# Side-chain replacements in a minibinder against L-fucose mutarotase

The target was L-fucose mutarotase.

Target sequence: MLKGIDPLLCGELLKILDEMGHGDELLLVDRNYPAKASGKPVISLGEVSSERAMKAILSVFPLDTYVERPLGRMEIKDDPHIKTETTETQDRVLKLAAEAEGRSIHYDVIPRFEFYERAKKVYAVVSTLEATPYSCFLMKKGVIND

Starting binder: GLSAAERRERFEDAVYVFEWYLEQLRNLARAGFYPRSDLEYVLRLARDALEEAREFASSEEELRTFEEMRRELEEILRAFEEQERQ

Structure prediction before any mutation:
Amino acid sequence: MLKGIDPLLCGELLKILDEMGHGDELLLVDRNYPAKASGKPVISLGEVSSERAMKAILSVFPLDTYVERPLGRMEIKDDPHIKTETTETQDRVLKLAAEAEGRSIHYDVIPRFEFYERAKKVYAVVSTLEATPYSCFLMKKGVIND
Amino acid sequence: GLSAAERRERFEDAVYVFEWYLEQLRNLARAGFYPRSDLEYVLRLARDALEEAREFASSEEELRTFEEMRRELEEILRAFEEQERQ
Repeated sequence: MLKGIDPLLCGELLKILDEMGHGDELLLVDRNYPAKASGKPVISLGEVSSERAMKAILSVFPLDTYVERPLGRMEIKDDPHIKTETTETQDRVLKLAAEAEGRSIHYDVIPRFEFYERAKKVYAVVSTLEATPYSCFLMKKGVIND
Repeated sequence: GLSAAERRERFEDAVYVFEWYLEQLRNLARAGFYPRSDLEYVLRLARDALEEAREFASSEEELRTFEEMRRELEEILRAFEEQERQ
């Protein structure tokens, strides 16, 4: 526990967030995602929501400003004709990201089946027991500017 | 029945849908890990689109396109079968 640091940010997670380079990606996943099968380091946050975990992470983790869409979400319809639907969790996470960054943020909308390939390149996986489906997010690390 | 123009639209949409699901199968193959139910689901959708393309294919060119699609699906299926044996 540290003053000014969200208590959900354990030492292991803080270490990973600090050590990630500009452009490295972090994956936040719900309870249905096969986190261990990815072969990447996994930090378990236990019984927390994706929204709560995202709030903690984004309190210290800058989103990249060198790409148009540094925050990715899972597409929920698996249908090339339907790309705009979201879950309430996804809407709340987007709002948190825009607030943390002080700017408008738009999702990179990733087909659910492409998500597994994208996940092969992440630095680490943060797992939760979030029960709402499609609550997986990719975050590209930015730089700290004053 | 459907007009010739409506049949062409159905064929073109079936091709578009099939190509999208085929790319998702390629994404799964490249990932190398995924729930088996995801593979079975996407495969079913690709096959459904392929059958619709066959149903609405009318011209020689459309039938050739259908045959290319069928060949591509068979190829990716062999890749998944190889993965399962390993």

All structures and effects on binding came from computation, not from measurement.

## The helices and loop facing target Phe113 and Tyr116

The binder mutant Asn27Ser + Tyr41Gln had higher predicted affinity than the starting design. On helix 1, Ser27 kept the contact with target Glu114 and added a hydrogen bond to Glu117. On helix 2, Gln41 still lay against target Phe113, but exchanged the tyrosine's packing on target Asp78 for hydrogen bonds to Asp78 and Arg112. A hydroxyl and an amide plausibly suited these charged partners, although their contributions were not separated. This mutant became the reference, the best design so far and the basis for further replacements.

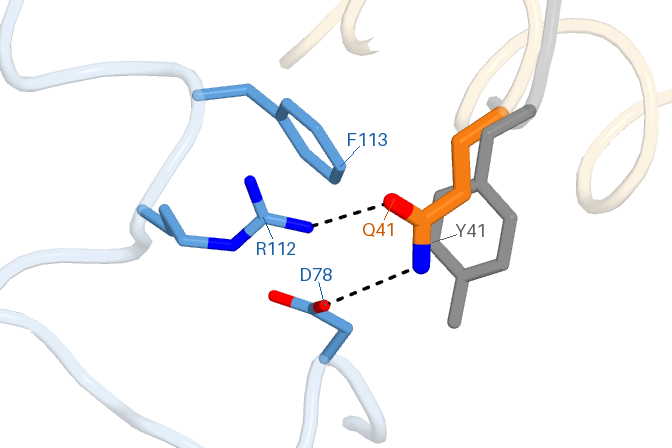
Binder Tyr41Gln near target Asp78, Arg112 and Phe113, with the old side chain gray, the new one orange and target residues blue. These views use one predicted model apiece and draw its polar contacts as dashes; some don't hold up in repeat predictions, and the text doesn't count them.

Gln24Arg + Val42Ala lowered predicted affinity sharply. In the reference, binder Gln24 touched target Pro111, Phe113 and Glu114, while binder Val42 met the same Phe113 from helix 2. The mutant could not be placed reliably, so crowding by arginine and lost packing by alanine remained conjectures.

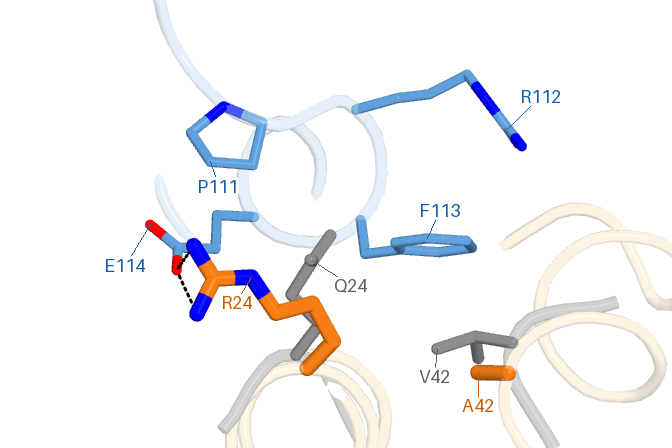
Binder Gln24Arg + Val42Ala with target Pro111, Arg112, Phe113 and Glu114.

With Leu28Pro + Leu45Arg, predicted affinity was far lower. Binder Leu28 had rested on target Phe113 and Tyr116, whereas binder Leu45 only grazed target Asp78. No dependable complex emerged, but proline, lacking a backbone amide hydrogen, may have distorted helix 1.

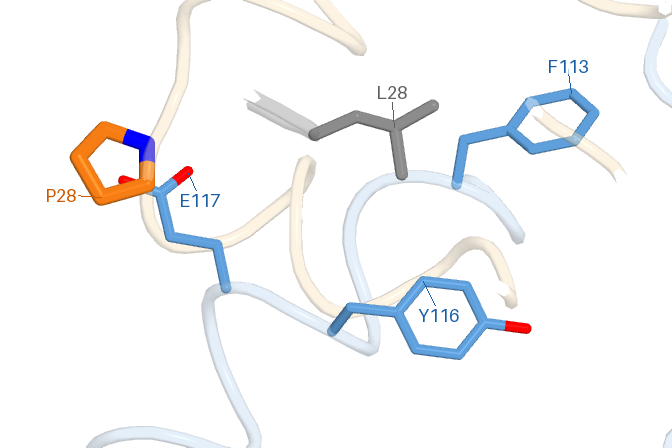
Binder Leu28Pro, overlaid on the reference pose, with target Phe113, Tyr116 and Glu117.

Leu28Thr + Phe33Val also gave much lower predicted affinity, with an uncertain binding mode. From the binder's loop, Phe33 had reached target Ala37, Ser38, Tyr116 and Lys120. Both replacements introduced shorter, β-branched side chains, which probably covered less of the surface around target Tyr116.

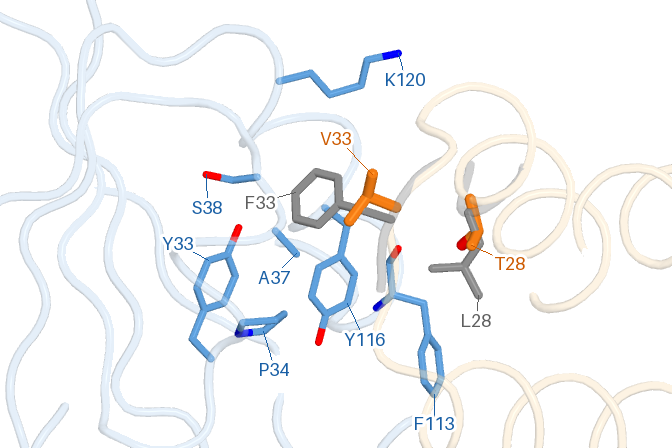
Binder Leu28Thr + Phe33Val, overlaid on the reference pose, with target Ala37, Ser38, Phe113, Tyr116 and Lys120.

Predicted affinity was far lower for Gln24Lys + Gln41Arg, whose position on the target was unresolved. Both binder glutamines had bordered target Phe113, and Gln41 had hydrogen-bonded to target Asp78 and Arg112. An amide can donate and accept hydrogen bonds, whereas an arginine side chain only donates and might have repelled Arg112.

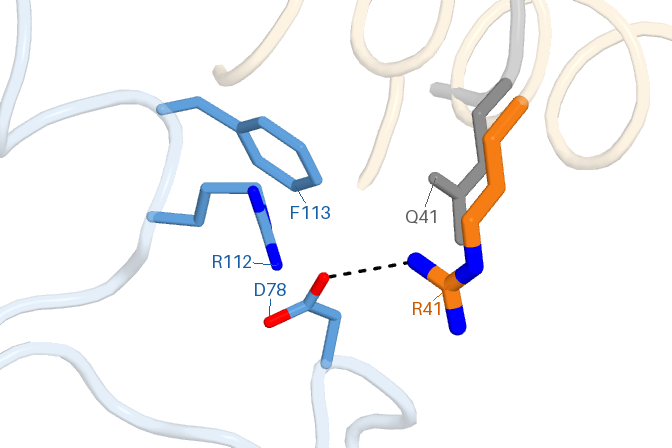
Binder Gln41Arg beside target Asp78, Arg112 and Phe113.

The mutant Ser27Ala + Phe33Asn had much lower predicted affinity and no trustworthy placement. Alanine lacked the hydroxyl that had bonded to target Glu117, and asparagine put a small polar group where the loop's ring had lain against target Tyr116 and its neighbours. Either loss could have mattered.

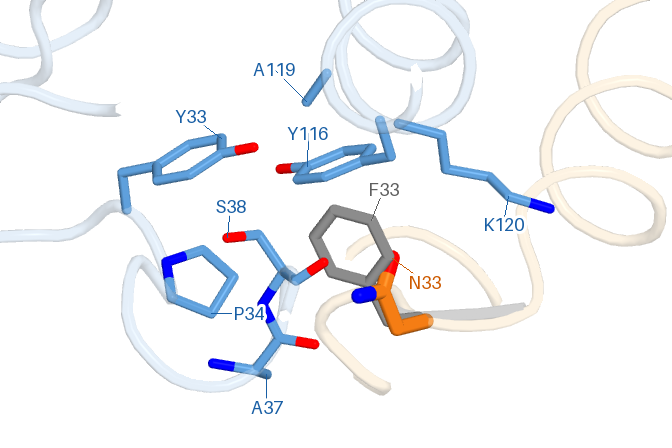
Binder Phe33Asn, superposed on the reference pose, with target Ala37, Ser38, Tyr116 and Lys120.

Leu28Phe + Tyr34Met greatly lowered predicted affinity. Both original binder residues had touched target Tyr116, and the leucine also met Phe113. The new contacts could not be established, but since both new side chains were hydrophobic, shape may have mattered as well as nonpolar character.

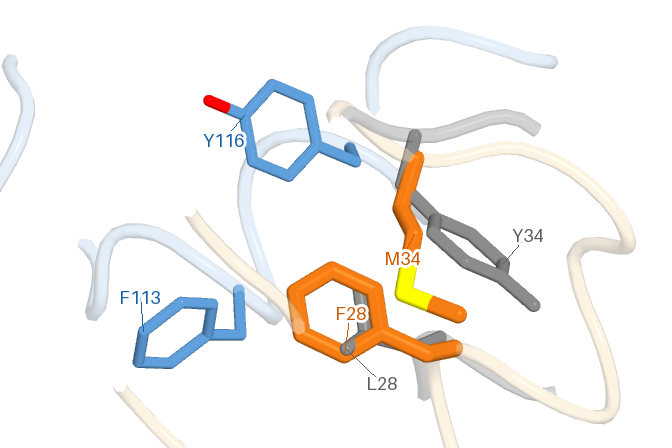
Binder Leu28Phe + Tyr34Met with target Phe113 and Tyr116.

For Ala31Tyr + Gln41Tyr, predicted affinity was far lower and the complex poorly defined. Binder Ala31 had fitted against target Tyr116 and Glu117, perhaps leaving no room for a ring. Restoring the binder's Tyr41 presumably also gave up the hydrogen bonds to target Asp78 and Arg112.

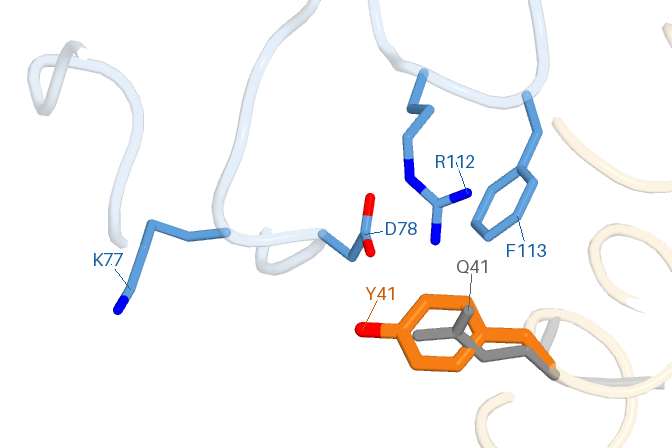
Binder Gln41Tyr, superposed on the reference pose, with target Lys77, Asp78, Arg112 and Phe113.

## Target Glu117 and the Pro80 loop

Ser27Asn + Arg30Lys lowered predicted affinity. Binder Asn27 still touched target Glu114 but made no hydrogen bond to Glu117. Binder Lys30 preserved the packing on target Glu117 and the backbone hydrogen bond to Lys120, but not the arginine's salt bridge. The loss of two polar links to the Glu117 carboxylate was the likely cause.

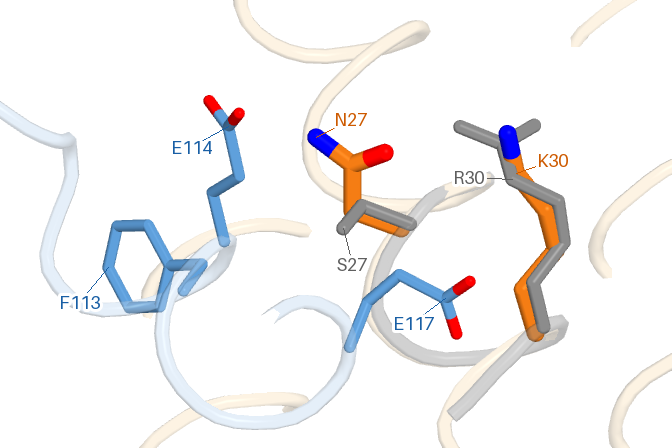
Binder Ser27Asn + Arg30Lys with target Phe113, Glu114 and Glu117.

Tyr16Phe + Gln41Met left predicted affinity much lower, without a reliable bound structure. Binder Tyr16 had leaned on target Pro80, and phenylalanine retained its ring but not its hydroxyl. Methionine could not reproduce the glutamine's bonds to target Asp78 and Arg112. Which change mattered more was unknown.

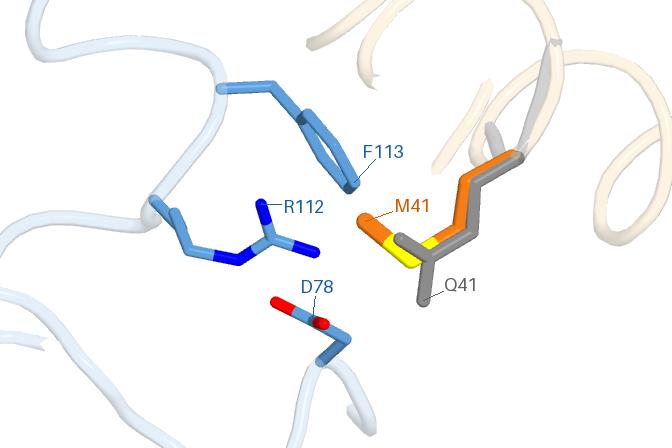
Binder Gln41Met, overlaid on the reference pose, with target Asp78, Arg112 and Phe113.

Val17Tyr + Val42Ala produced far higher predicted affinity. On binder helix 1, Val17 had scarcely reached target Pro80 and His81, whereas tyrosine packed against both, offering a broad face to their rings. Binder Ala42 maintained contact with target Phe113, and binder Leu45 now joined it, possibly because the smaller residue let helix 2 settle differently. Hydrogen bonds were lost from binder Asp13 to target His81 and from binder Gln41 to target Asp78 and Arg112, so the added packing apparently outweighed them.

Val42Ala had earlier accompanied a large loss alongside Gln24Arg, which cast suspicion on that arginine, although neither mutant isolated the alanine's effect. Tyr17 and Ala42 joined Ser27 and Gln41 in the new reference.

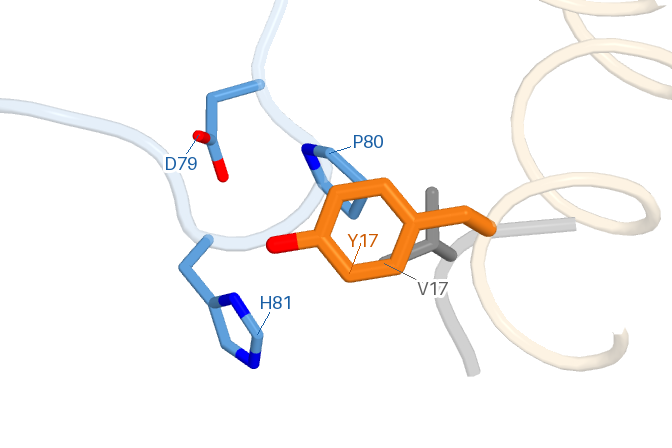
Binder Val17Tyr beside target Asp79, Pro80 and His81.

Against this reference, Trp20Tyr + Gln41Tyr had far lower predicted affinity. Binder Trp20 had spanned target Pro80 and Pro111, but the smaller tyrosine reached only Pro80. Binder Tyr41 touched target Asp78 as well as Phe113, while binder Leu45 lost its hold on Phe113. The indole's reach and the seating of helix 2 may both have mattered.

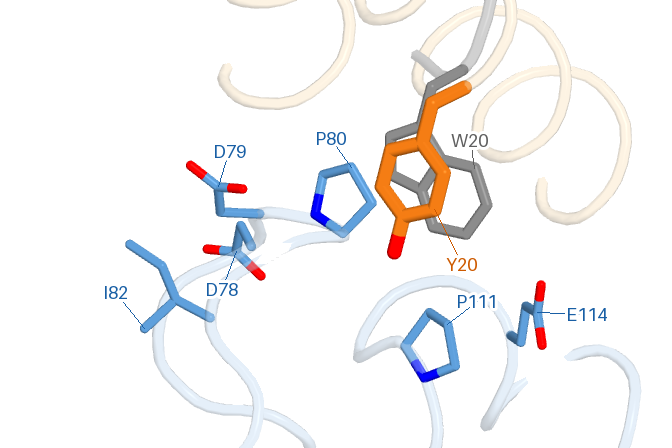
Binder Trp20Tyr with target Asp78, Pro80, Ile82 and Pro111.

The double reversion Ser27Asn + Ala42Val lowered predicted affinity steeply. Packing at both positions persisted, but the serine's hydrogen bond to target Glu117 disappeared. Binder Tyr21 also lost its bond to the backbone of target Asp78, and binder Gln24 lost both packing and a hydrogen bond with target Glu114, suggesting that helix 1 had shifted. Binder Gln41 regained its bonds to target Asp78 and Arg112, which evidently did not compensate.

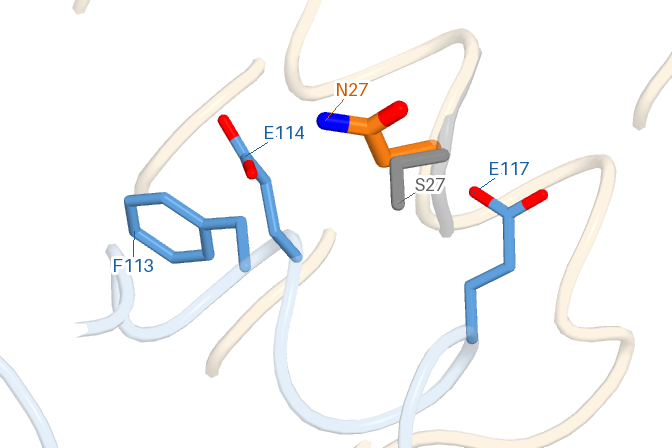
Binder Ser27Asn near target Phe113, Glu114 and Glu117.

## Between target Pro80 and Tyr116

With Tyr17Arg + Ala31Phe, predicted affinity was much lower and the binder's placement doubtful. Arginine removed the ring that had covered target Pro80 and His81, while phenylalanine may have crowded target Tyr116 and Glu117, where a methyl group had sufficed.

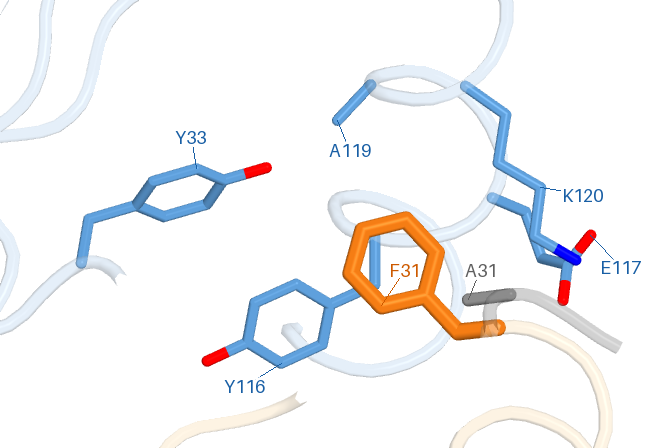
Binder Ala31Phe with target Tyr116, Glu117 and Lys120.

Ala31Trp + Ala42Met likewise gave far lower predicted affinity. The binder's Ala31 had sat against target Tyr116 and Glu117, and its Ala42 against target Phe113. Larger side chains could have held the helices away from the target, though no credible complex was available to confirm this.

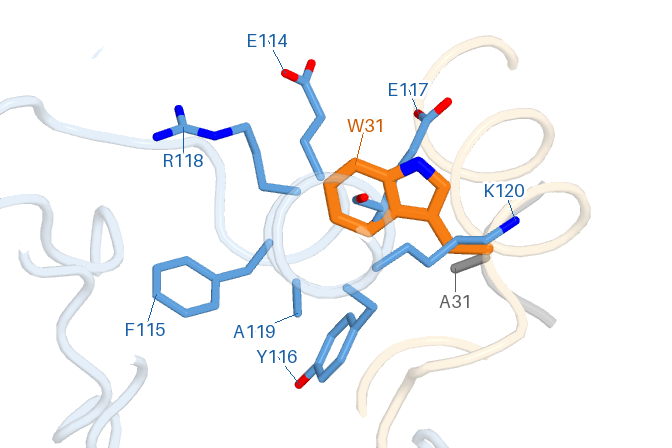
Binder Ala31Trp, superposed on the reference pose, with target Tyr116, Glu117 and Lys120.

Tyr16Ser + Leu28Arg greatly lowered predicted affinity and left the interface undefined. Serine was probably too short to replace binder Tyr16 against target Pro80 and His81, and arginine brought a charge to the leucine's site on target Phe113 and Tyr116.

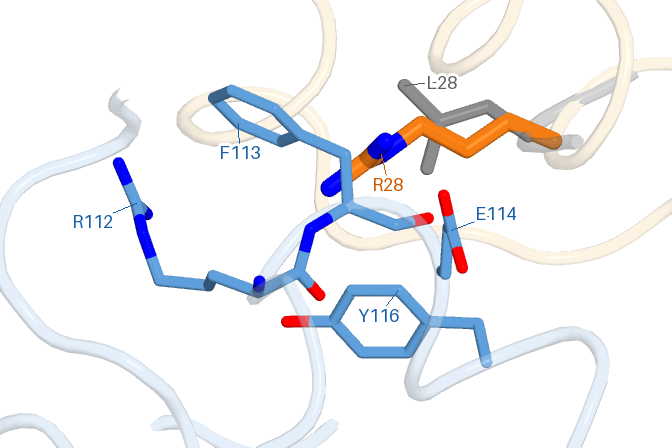
Binder Leu28Arg, overlaid on the reference pose, with target Arg112, Phe113 and Tyr116.

For Trp20Met + Asp38Tyr, predicted affinity was far lower, again without a dependable structure. On binder helix 2, Asp38 had formed a salt bridge with target Arg112, hydrogen-bonded to Tyr116, and touched both Phe113 and Tyr116. A bulky, neutral tyrosine could not supply that charge pairing, and methionine was unlikely to span target Pro80 and Pro111 as the indole had.

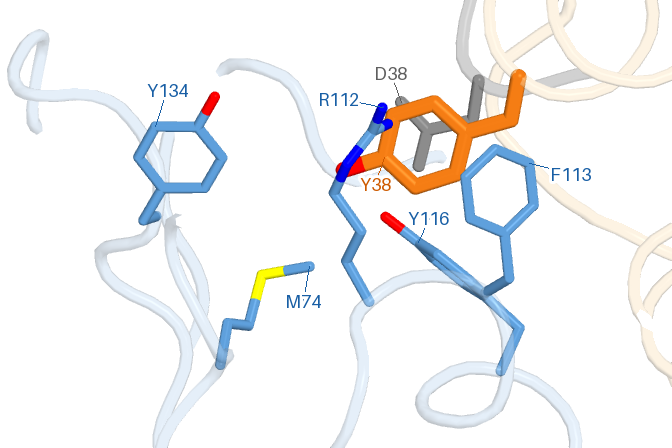
Binder Asp38Tyr beside target Arg112, Phe113 and Tyr116.

Tyr16Thr + Leu28Asp resulted in much lower predicted affinity. Its contacts were uncertain, but threonine removed a ring from target Pro80 and His81, and burying aspartate against target Phe113 and Tyr116 would be expected to carry a desolvation cost.

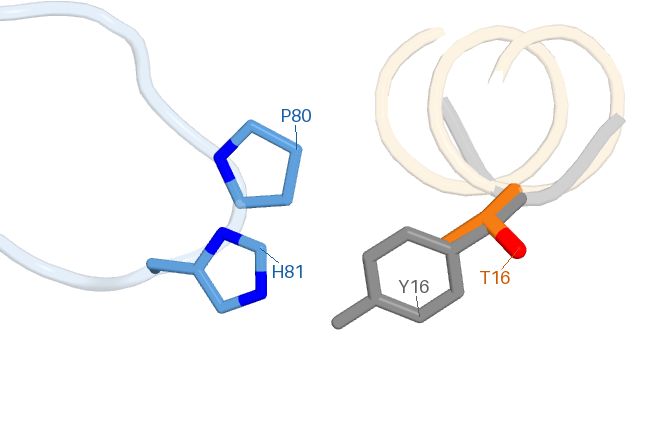
Binder Tyr16Thr, superposed on the reference pose, with target Pro80 and His81.

## The interface as a whole

The best design was Val17Tyr + Asn27Ser + Tyr41Gln + Val42Ala, with a confidently modelled interface and far higher predicted affinity than the start.

Final binder: GLSAAERRERFEDAVYYFEWYLEQLRSLARAGFYPRSDLEQALRLARDALEEAREFASSEEELRTFEEMRRELEEILRAFEEQERQ

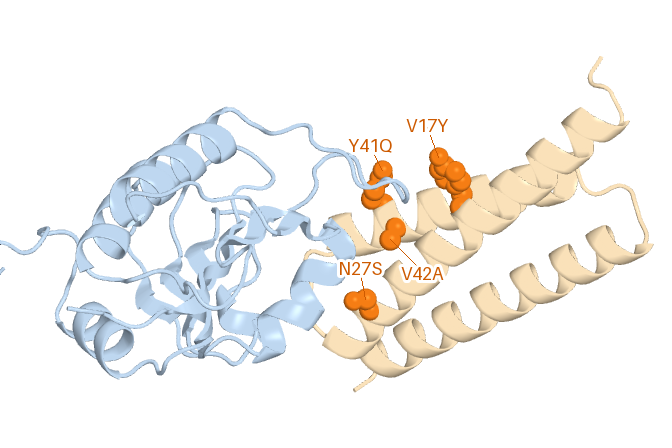
The final complex, with the target pale blue, the binder pale orange and side chains that differ from the start as orange spheres.

Because replacements came in pairs, preferences at single positions remained inferences. The predictions favored aromatic binder residues at 16, 17, 20 and 21 around target Pro80, with Trp20 extending to target Pro111. Over target Phe113 and Tyr116, they favored the binder's Leu28, Phe33 and Leu45, with small alanines at 31 and 42. The favored polar links ran from binder Ser27 and Arg30 to target Glu117, from binder Gln24 to target Glu114, and from binder Asp38 to target Arg112 and Tyr116. Glutamine was preferred at binder position 41, although its hydrogen bonds appeared dispensable.

The predictions argued against shrinking the binder's interface rings, adding bulk at 31, placing positive charge at 24 or 41, or exchanging Leu28 for proline or a polar, charged or aromatic residue.